# Mutational analysis of an antibody Fv against a DUF2622 domain-containing protein

The site on this DUF2622 domain-containing protein posed a mixed chemical problem: hydrophobic side chains lay among serines and charged residues, so a binder had to cover nonpolar surface while accommodating groups that prefer water. All structures and binding outcomes described here were computed, and none was measured experimentally.

Target sequence: MAQFVTRVELLNASSDDYEKLHGEMKKRFFERNISGDDGKTYTLPTATYSIDSSLPIEEVRNSAVSAAAETGKVAWVITSGSTLSWSLPIEQ

Starting Fv: VH: QVQLVQSGGGLVQPGGSLRVSCAASGFTFSEYAMDWVRQAPGKGFEWVGRSYDEASGGTTEYAASVRGRFTISRHTSEDLLYLELNTVKTEDTAVYFCARELFVRVGLLFISLGFDIWGQGTMVTVSS VL: DIQMTQSPSSVSASVGDRVIITCRASQGGGSNTAWYQQKPGRAPRLLIYDSSNLKSGVPSRFSGRGSGTEFTLTINSLQPEDFATYYCQQDFGSSVTFGGGTKVEIK

The two are predicted to dock like this:
């Protein structure tokens, strides 16, 4: 069980394409926020997502690749399951 | 590498008891929810129950058809999953599989994605 | 109880054919669908999880789609090794339910 962070960049994409991406990521249980060790929830940067899962990291990445494919745009995807440090706003 | 190897099973009379075992290797056993699923001869699958991962509290859950009669437990230092079948009925005759869960946690929700690793199956026959 | 109705119950097809298997839940609220392949005397193999994610190592001729109460597994260009029984599965909280199976036979 691990917390993963995934960043997706859509190439030559509009804001509508990113809205499609957010919806497809949500269907796959990615969230646009992240929980810290302090028990608080923080807002992640644009097209950056978290997921808590028992999936292998390659499967997490592949799930995000599948979500991006639904936009019809070329996408760059990176997934990490490592310790993070951040400066992010607390989610309302 | 990652595998589940089952043992136990066999013939039991109605009302009797037996234990099926599942040995895990190649992964961190305590980090995964584990399930028992059965398949009656010539039939499809019926879920039996789940042993939740340690981070989810290590609790167990049972299908209504077996609740109160079956017990799922772990020997965590040995990476063993057990299914104890008690007060068995002829309709409990099936091949019993242990399976490893893929899952996501969203807030407090445990969301199953499916079973990615299965044991080879153990036949249990309940016959008078 | 929640039921998963799988259709067809069997299909006979030729190598190269497209095979579509449908699974319908008796109610909404399921979180995802998994699809399994089982050959006689063997444990099932996970093909698709979360309705549309192809499990690593599964050939790309398999695909899944669907949402809500209706889901499909598609085999594009059926191969001889695809002779098997296929099952769908959903988790409805404290209840895990499988479809009745679809036996795919190669002509």
């Amino acid at each position: 069980m691990a917390q993963f962070v995934t960043r997706v960049e859509l190439l030559n994409a509009s804001s509508d394409d990113y809205e499609k991406l957010h919806g497809e990521m949500k269907k796959r249980f990615f969230e646009r926020n992240i929980s810290g060790d302090d028990g608080k929830t923080y807002t992640l940067p644009t097209a950056t997502y978290s997921i808590d899962s028992s999936l292998p990291i390659e499967e997490v990445r592949n799930s995000a690749v599948s979500a991006a494919a639904e936009t019809g745009k070329v996408a760059w995807v990176i997934t990490s399951g490592s310790t993070l440090s951040w400066s992010l706003p607390i989610e309302q | 590498q990652v595998q589940l190897v089952q043992s136990g099973g066999g013939l039991v009379q109605p009302g009797g008891s037996l234990r099926v075992s599942c040995a895990a290797s190649g992964f961190t056993f305590s980090e995964y929810a584990m399930d028992w699923v059965r398949q009656a001869p010539g039939k499809g699958f019926e879920w039996v129950g789940r042993s939740y991962d340690e981070a989810s509290g290590g609790t167990t859950e049972y299908a209504a058809s077996v609740r109160g009669r079956f017990t799922i437990s772990r020997h965590t230092s040995e990476d063993l999953l057990y299914l104890e079948l008690n007060t068995v009925k002829t309709e409990d005759t099936a091949v019993y599989f242990c399976a490893r869960e893929l899952f996501v946690r969203v807030g407090l929700l445990f969301i199953s994605l499916g079973f990615d690793i299965w044991g080879q199956g153990t036949m249990v026959t309940v016959s008078s | 109880d929640i039921q998963m109705t799988q259709s067809p119950s069997s299909v006979s097809a030729s190598v190269g054919d497209r095979v579509i298997i449908t699974c319908r839940a008796s109610q909404g609220g399921g979180s995802n669908t998994a699809w399994y392949q089982q050959k006689p005397g063997r444990a099932p193999r996970l093909l698709i999880y979360d309705s549309s994610n192809l499990k690593s190592g599964v050939p790309s001729r398999f695909s899944g789609r669907g949402s809500g109460t209706e889901f499909t597994l598609t085999i594009n260009s059926l191969q001889p090794e695809d002779f098997a029984t296929y099952y769908c599965q959903q988790d409805f909280g404290s209840s895990v339910t499988f479809g009745g199976g679809t036996k795919v036979e190669i002509k």

Numbering is sequential along each chain. Each round mutated the parent sequence, the best design up to that point.

## Round 1

Heavy-chain R105H was paired with light-chain K55Q. The arginine had contacted target M1 and bonded backbone to backbone with target D52; the lysine had formed a salt bridge with target E59. Predicted affinity fell, and the parent sequence was kept. Histidine preserved the arginine's contacts, whereas glutamine scarcely reached target E59, suggesting that the lost charge pair was responsible.

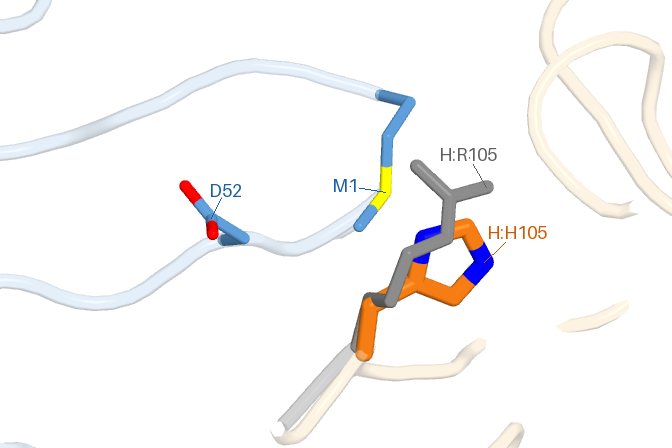
Heavy-chain R105H beside target M1 and D52, with the old side chain gray, the new one orange and target residues blue. Throughout, dashed lines are the polar contacts of just the one model drawn; some don't hold up in repeat predictions, and the text doesn't count them.

## Round 2

Heavy-chain R105S alone shortened the side chain beside target M1 and D52. The computed consequence was preserved binding, and the mutation was not adopted. Serine kept both contacts, plausibly because a backbone hydrogen bond requires no particular side chain. Heavy-chain E31 gained a backbone bond with target M1.

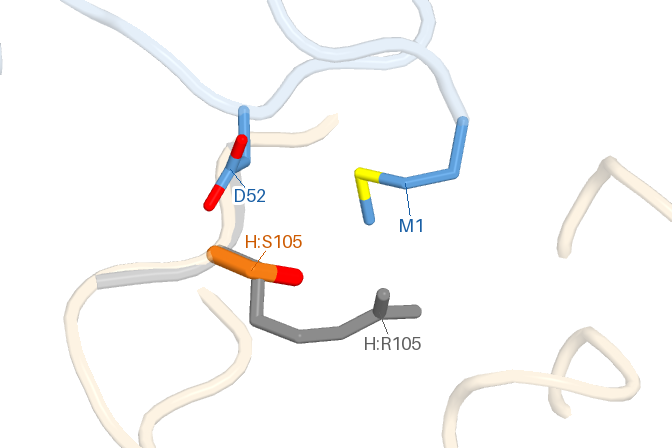
Heavy-chain R105S beside target M1 and D52.

## Round 3

Heavy-chain E31I and R105M accompanied light-chain D50E and N53D. On the target, the glutamate had grazed M1, the arginine had engaged M1 and D52, the aspartate had skirted K27, R28 and F29, and the asparagine had hydrogen-bonded to S63. The modelled complex was about as tight as before, so the parent sequence stood. Light-chain E50 rested against target F29 and light-chain D53 formed a salt bridge with target R28, but these additions brought no net benefit.

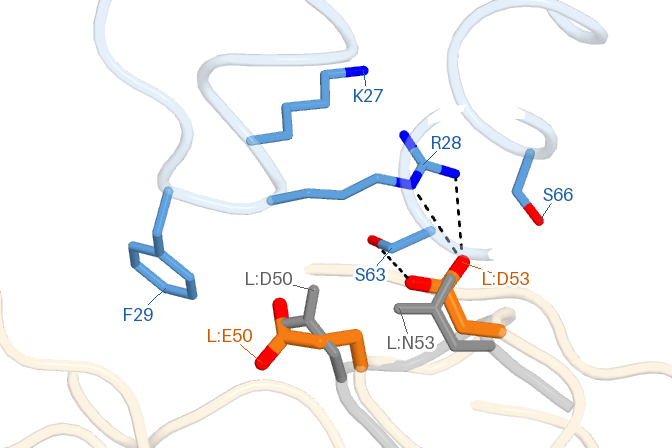
Light-chain N53D and D50E with target K27, R28, F29, S63 and S66.

## Round 4

Light-chain Y49I replaced a framework tyrosine that lay against target L55 and E59 and hydrogen-bonded to the latter. Predicted binding rose, and the variant became the parent sequence. Isoleucine retained only the contact with target L55, and heavy-chain F103 lost a backbone bond to target S53. Nonpolar packing apparently sufficed here, although the contacts did not explain the gain.

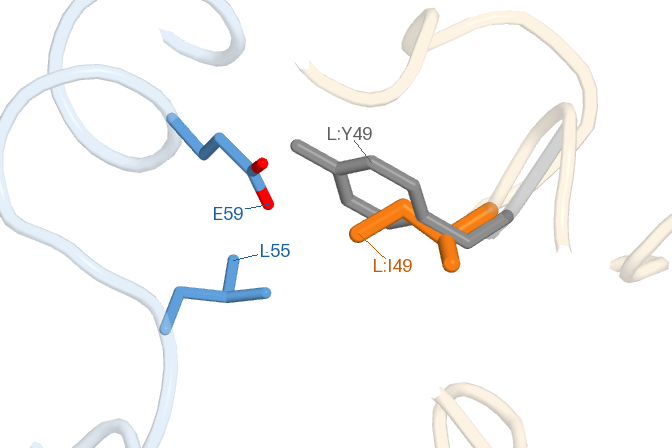
Light-chain Y49I beside target L55 and E59.

## Round 5

Light-chain D50E and K55R altered an aspartate marginally touching target K27, R28, F29 and S63, and the lysine paired with target E59. With both installed, the Fv was predicted to be a superior binder, and both were carried forward. Glutamate hydrogen-bonded to target S63, while arginine maintained the salt bridge. Greater reach may have helped, but neither mutation was isolated.

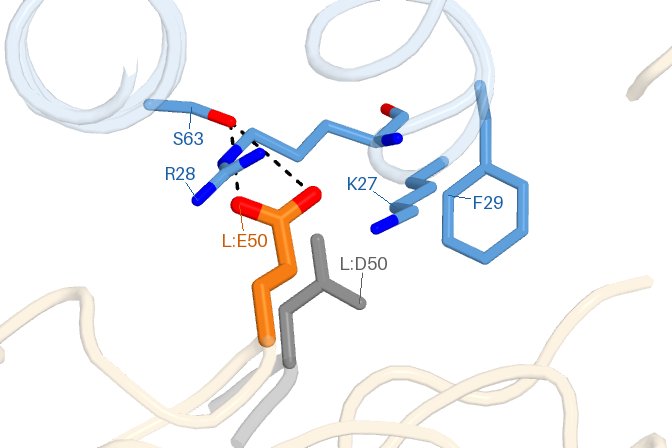
Light-chain D50E with target K27, R28, F29 and S63.

## Round 6

Light-chain G30S changed a CDR-L1 residue lacking persistent target contact. It was predicted to be neutral for binding and was not retained. Serine likewise found no partner, probably lying outside the interface.

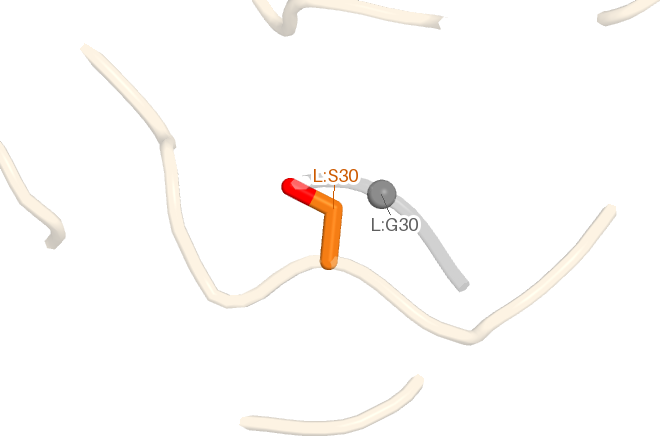
Light-chain G30S, with no target residue near enough to draw.

## Round 7

Heavy-chain E101D shortened a CDR-H3 residue that only brushed target S54. Predicted affinity stayed about the same, leaving the parent sequence in place. Aspartate remained equally peripheral, which probably explained the tolerance.

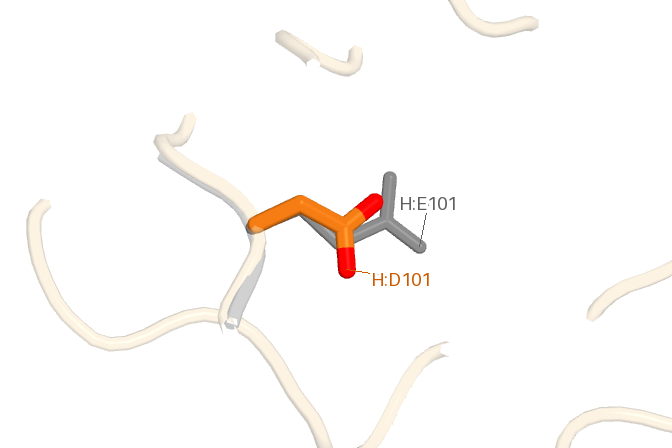
Heavy-chain E101D, with no target residue near enough to draw.

## Round 8

Light-chain I49N put a polar amide where isoleucine had leaned on target L55. The computed consequence was greatly weakened binding, and isoleucine was kept. Asparagine made no lasting contact; light-chain E50 also lost its bond to target S63, and light-chain R55 its packing against target E59. Hydrophobic contact here therefore seemed to steady the neighbouring loop.

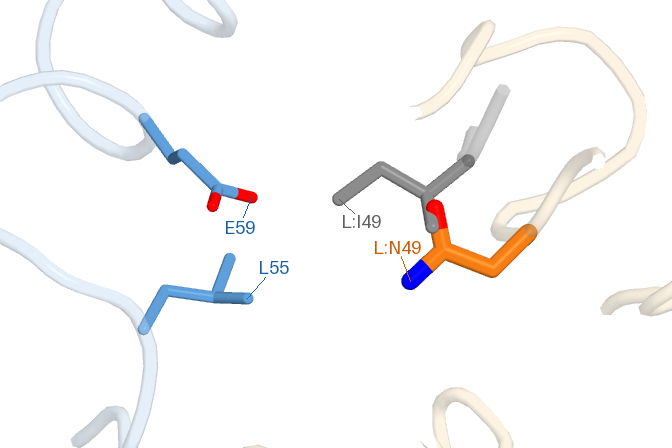
Light-chain I49N beside target L55 and E59.

## Round 9

Light-chain S56H enlarged a CDR-L2 residue at the fringe of target E59. The modelled complex was no tighter or looser, and the mutation was set aside. Histidine hardly engaged that glutamate either, suggesting a minor role for this position. Light-chain N32 lost its packing against target F29 without evident cost.

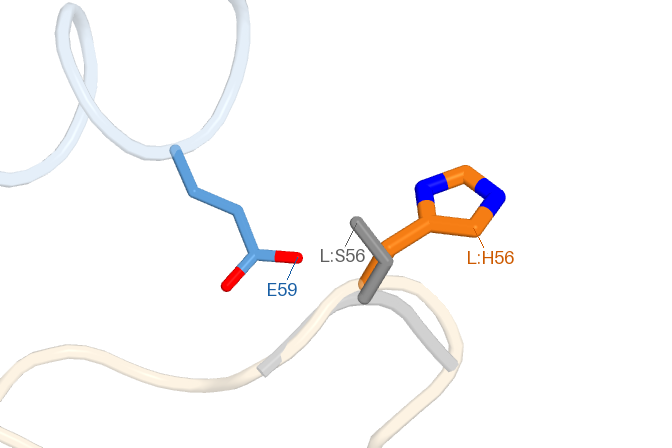
Light-chain S56H beside target E59.

## Round 10

Heavy-chain Y32E, E101D and R105Y were combined with light-chain S52D. The first two positions had grazed target S54, the arginine had contacted target M1 and D52, and the serine had brushed target S66. Predicted binding went up, and all four entered the parent sequence.

Contacts at the three heavy-chain positions were unchanged, but light-chain D52 formed a salt bridge with target R28, despite lying near the like-charged target E70. That bridge offered a plausible explanation, although the combined change prevented assigning credit.

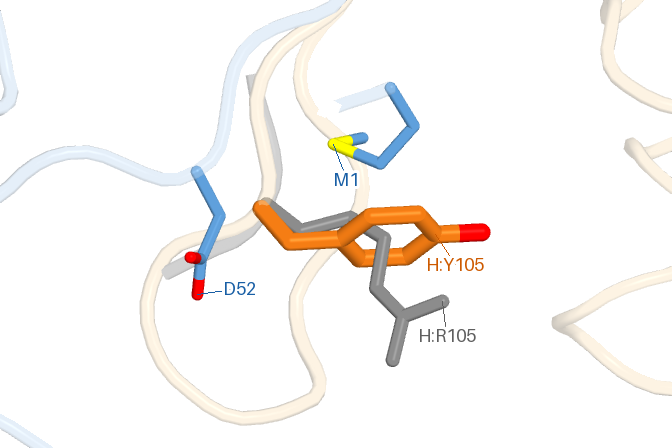
Heavy-chain R105Y beside target M1 and D52.

## Round 11

Light-chain T33L and I49Y changed a threonine without steady target contact and the isoleucine touching target L55. So modified, the Fv was predicted to be an equivalent binder, and neither mutation was kept. Tyrosine contacted target L55 and again hydrogen-bonded to target E59, while light-chain N53 gained bonds to target S63 and S66. Isoleucine's earlier advantage may thus have depended on the surrounding sequence.

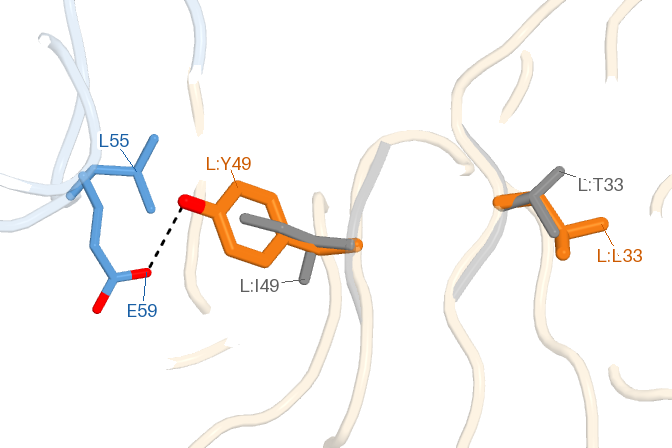
Light-chain I49Y and T33L with target L55 and E59.

## Round 12

Light-chain R55S removed the arginine that lay along target E59 and formed a salt bridge with it. The mutation was predicted to be detrimental and was discarded. Serine scarcely reached the glutamate. Echoing the glutamine variant, this single change suggested a preference for a long, positively charged side chain.

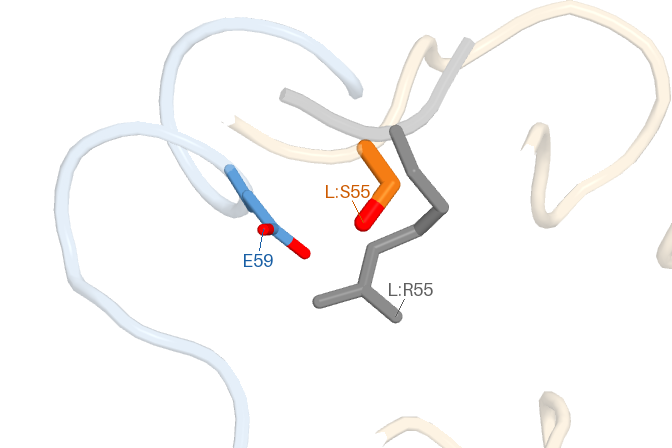
Light-chain R55S beside target E59.

## Round 13

Heavy-chain L102H replaced a leucine resting on target L55, while light-chain S31F replaced a serine with no regular target partner. Predicted affinity decreased, and the parent sequence remained. Histidine kept the packing and added hydrogen bonds to target S54, and phenylalanine reached target F29. The added contacts did not explain the decline, though burying a polar ring may have been costly.

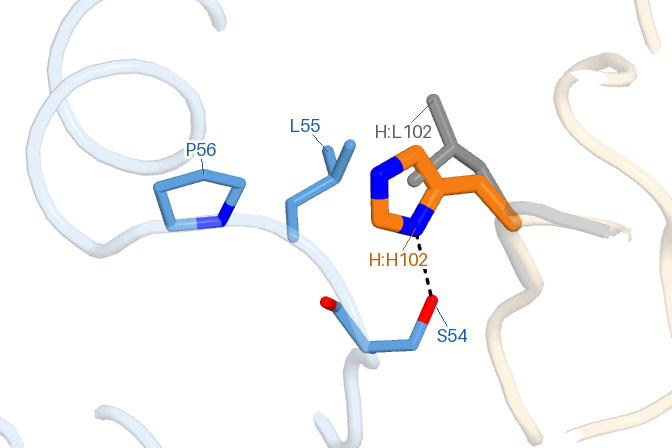
Heavy-chain L102H with target S54, L55 and P56.

## Round 14

Heavy-chain L102S and F103G changed adjacent CDR-H3 residues, the leucine covering target L55 and the phenylalanine covering target M1 and S54. The computed consequence was much weaker binding, and both were rejected. Glycine preserved the backbone bonds to target S54, but both positions lost their packing. Those hydrogen bonds apparently could not compensate for the missing nonpolar bulk.

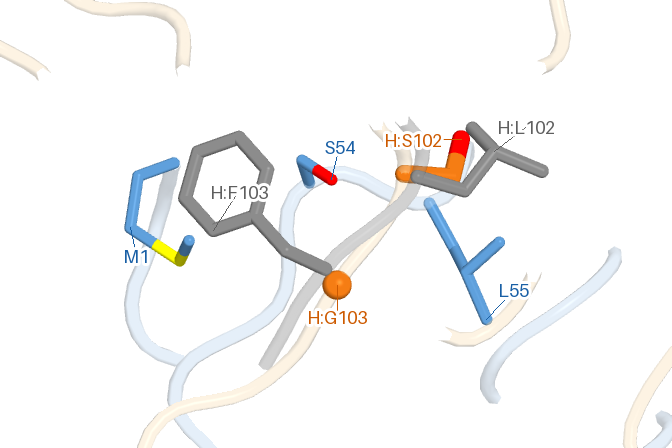
Heavy-chain F103G and L102S with target M1, S54 and L55.

## Round 15

Heavy-chain V104K, V106M, I111M and L113W altered four residues gathered around target F29. The first had also contacted target I51 and S53, and the last target L55. The complex was predicted to be far looser, so the parent sequence was retained. No reliable binding geometry emerged, leaving the new contacts unknown. A buried charge or overcrowding could have disrupted the cluster.

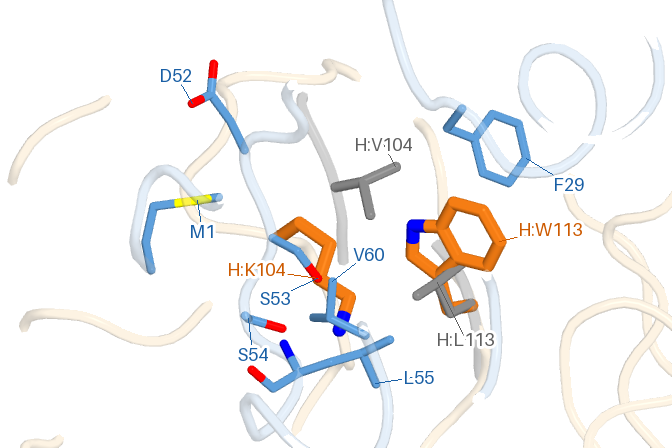
Heavy-chain V104K and L113W laid onto the parent sequence's pose, with target residues including F29, S53 and L55.

## Round 16

Heavy-chain F103L and V106I exchanged the phenylalanine against target M1 and S54 and a valine against target F29. Predicted binding dropped, and neither was adopted. Isoleucine maintained its contact, whereas leucine made backbone bonds but lost the ring's packing. That loss was the likelier cause, apparently outweighing new contacts from heavy-chain F110 to target M1 and light-chain N32 to target K27.

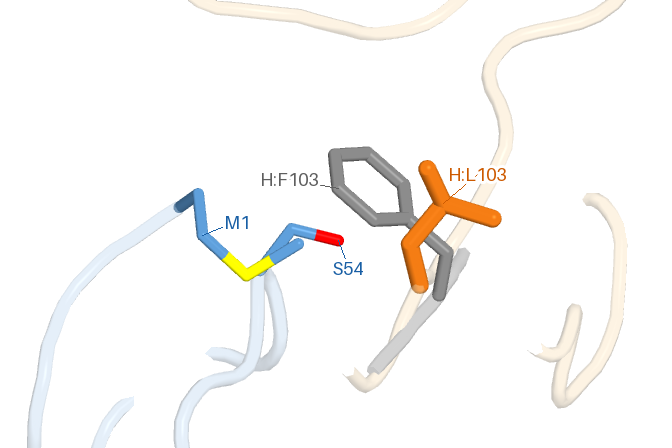
Heavy-chain F103L beside target M1 and S54.

## Round 17

Light-chain N32L and N53K replaced one asparagine lying against target F29 and another skirting target E59, N62 and S63. With these installed, the Fv was predicted to be a markedly inferior binder and was discarded. Leucine only grazed target K27 and R28. Lysine hydrogen-bonded to target S63 and the backbone of target E59, while light-chain R55 lost its packing on that glutamate. Either lost contact might have contributed.

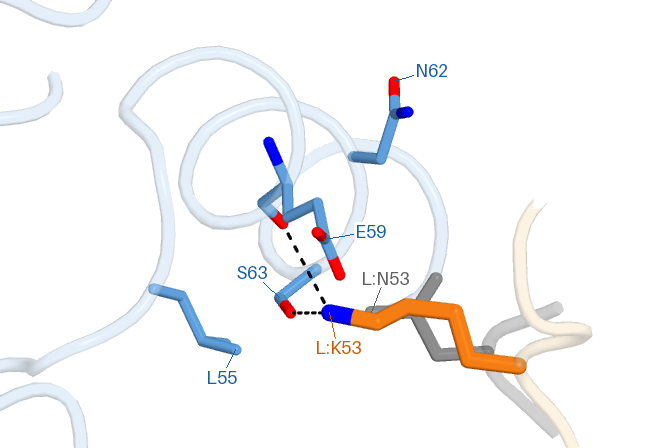
Light-chain N53K with target L55, E59, N62 and S63.

## The resulting design and the target's preferences

The best design arose in round 10 and was predicted to bind far better than the starting Fv, with a confidently modelled interface. It carried heavy-chain Y32E, E101D and R105Y, and light-chain Y49I, D50E, S52D and K55R.

Final Fv: VH: QVQLVQSGGGLVQPGGSLRVSCAASGFTFSEEAMDWVRQAPGKGFEWVGRSYDEASGGTTEYAASVRGRFTISRHTSEDLLYLELNTVKTEDTAVYFCARDLFVYVGLLFISLGFDIWGQGTMVTVSS VL: DIQMTQSPSSVSASVGDRVIITCRASQGGGSNTAWYQQKPGRAPRLLIIESDNLRSGVPSRFSGRGSGTEFTLTINSLQPEDFATYYCQQDFGSSVTFGGGTKVEIK

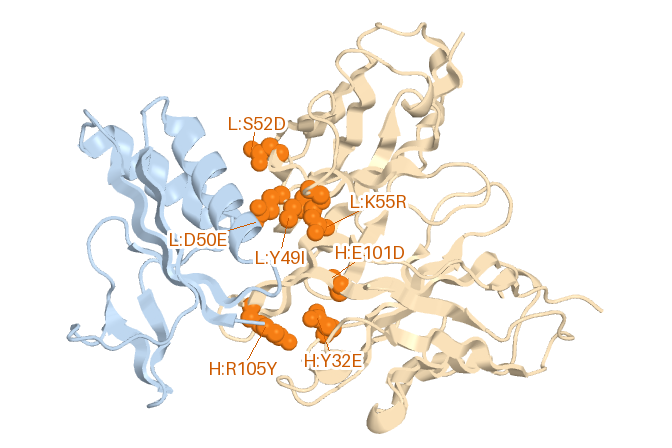
The final complex, with the target pale blue, the binder pale orange and side chains differing from the start as orange spheres.

The predictions favored a hydrophobic CDR-H3: heavy-chain V104, V106, I111 and L113 around target F29, heavy-chain L102 on target L55, and aromatic heavy-chain F103 against target M1 and S54. Heavy-chain position 105, bonded through its backbone to target D52, tolerated varied side chains.

Beside this core, they favored isoleucine or, in some contexts, tyrosine at light-chain 49 against target L55, and a long cation at light-chain 55 opposite target E59. Light-chain E50 and D52, facing target S63 and R28 respectively, were supported only in combination with other mutations.

The predictions disfavored small polar residues at light-chain 49 and 55, the paired light-chain N32L and N53K, and combinations that stripped down the CDR-H3 cluster or added charge and bulk to it. Extra hydrogen bonds alone were a poor guide to predicted affinity.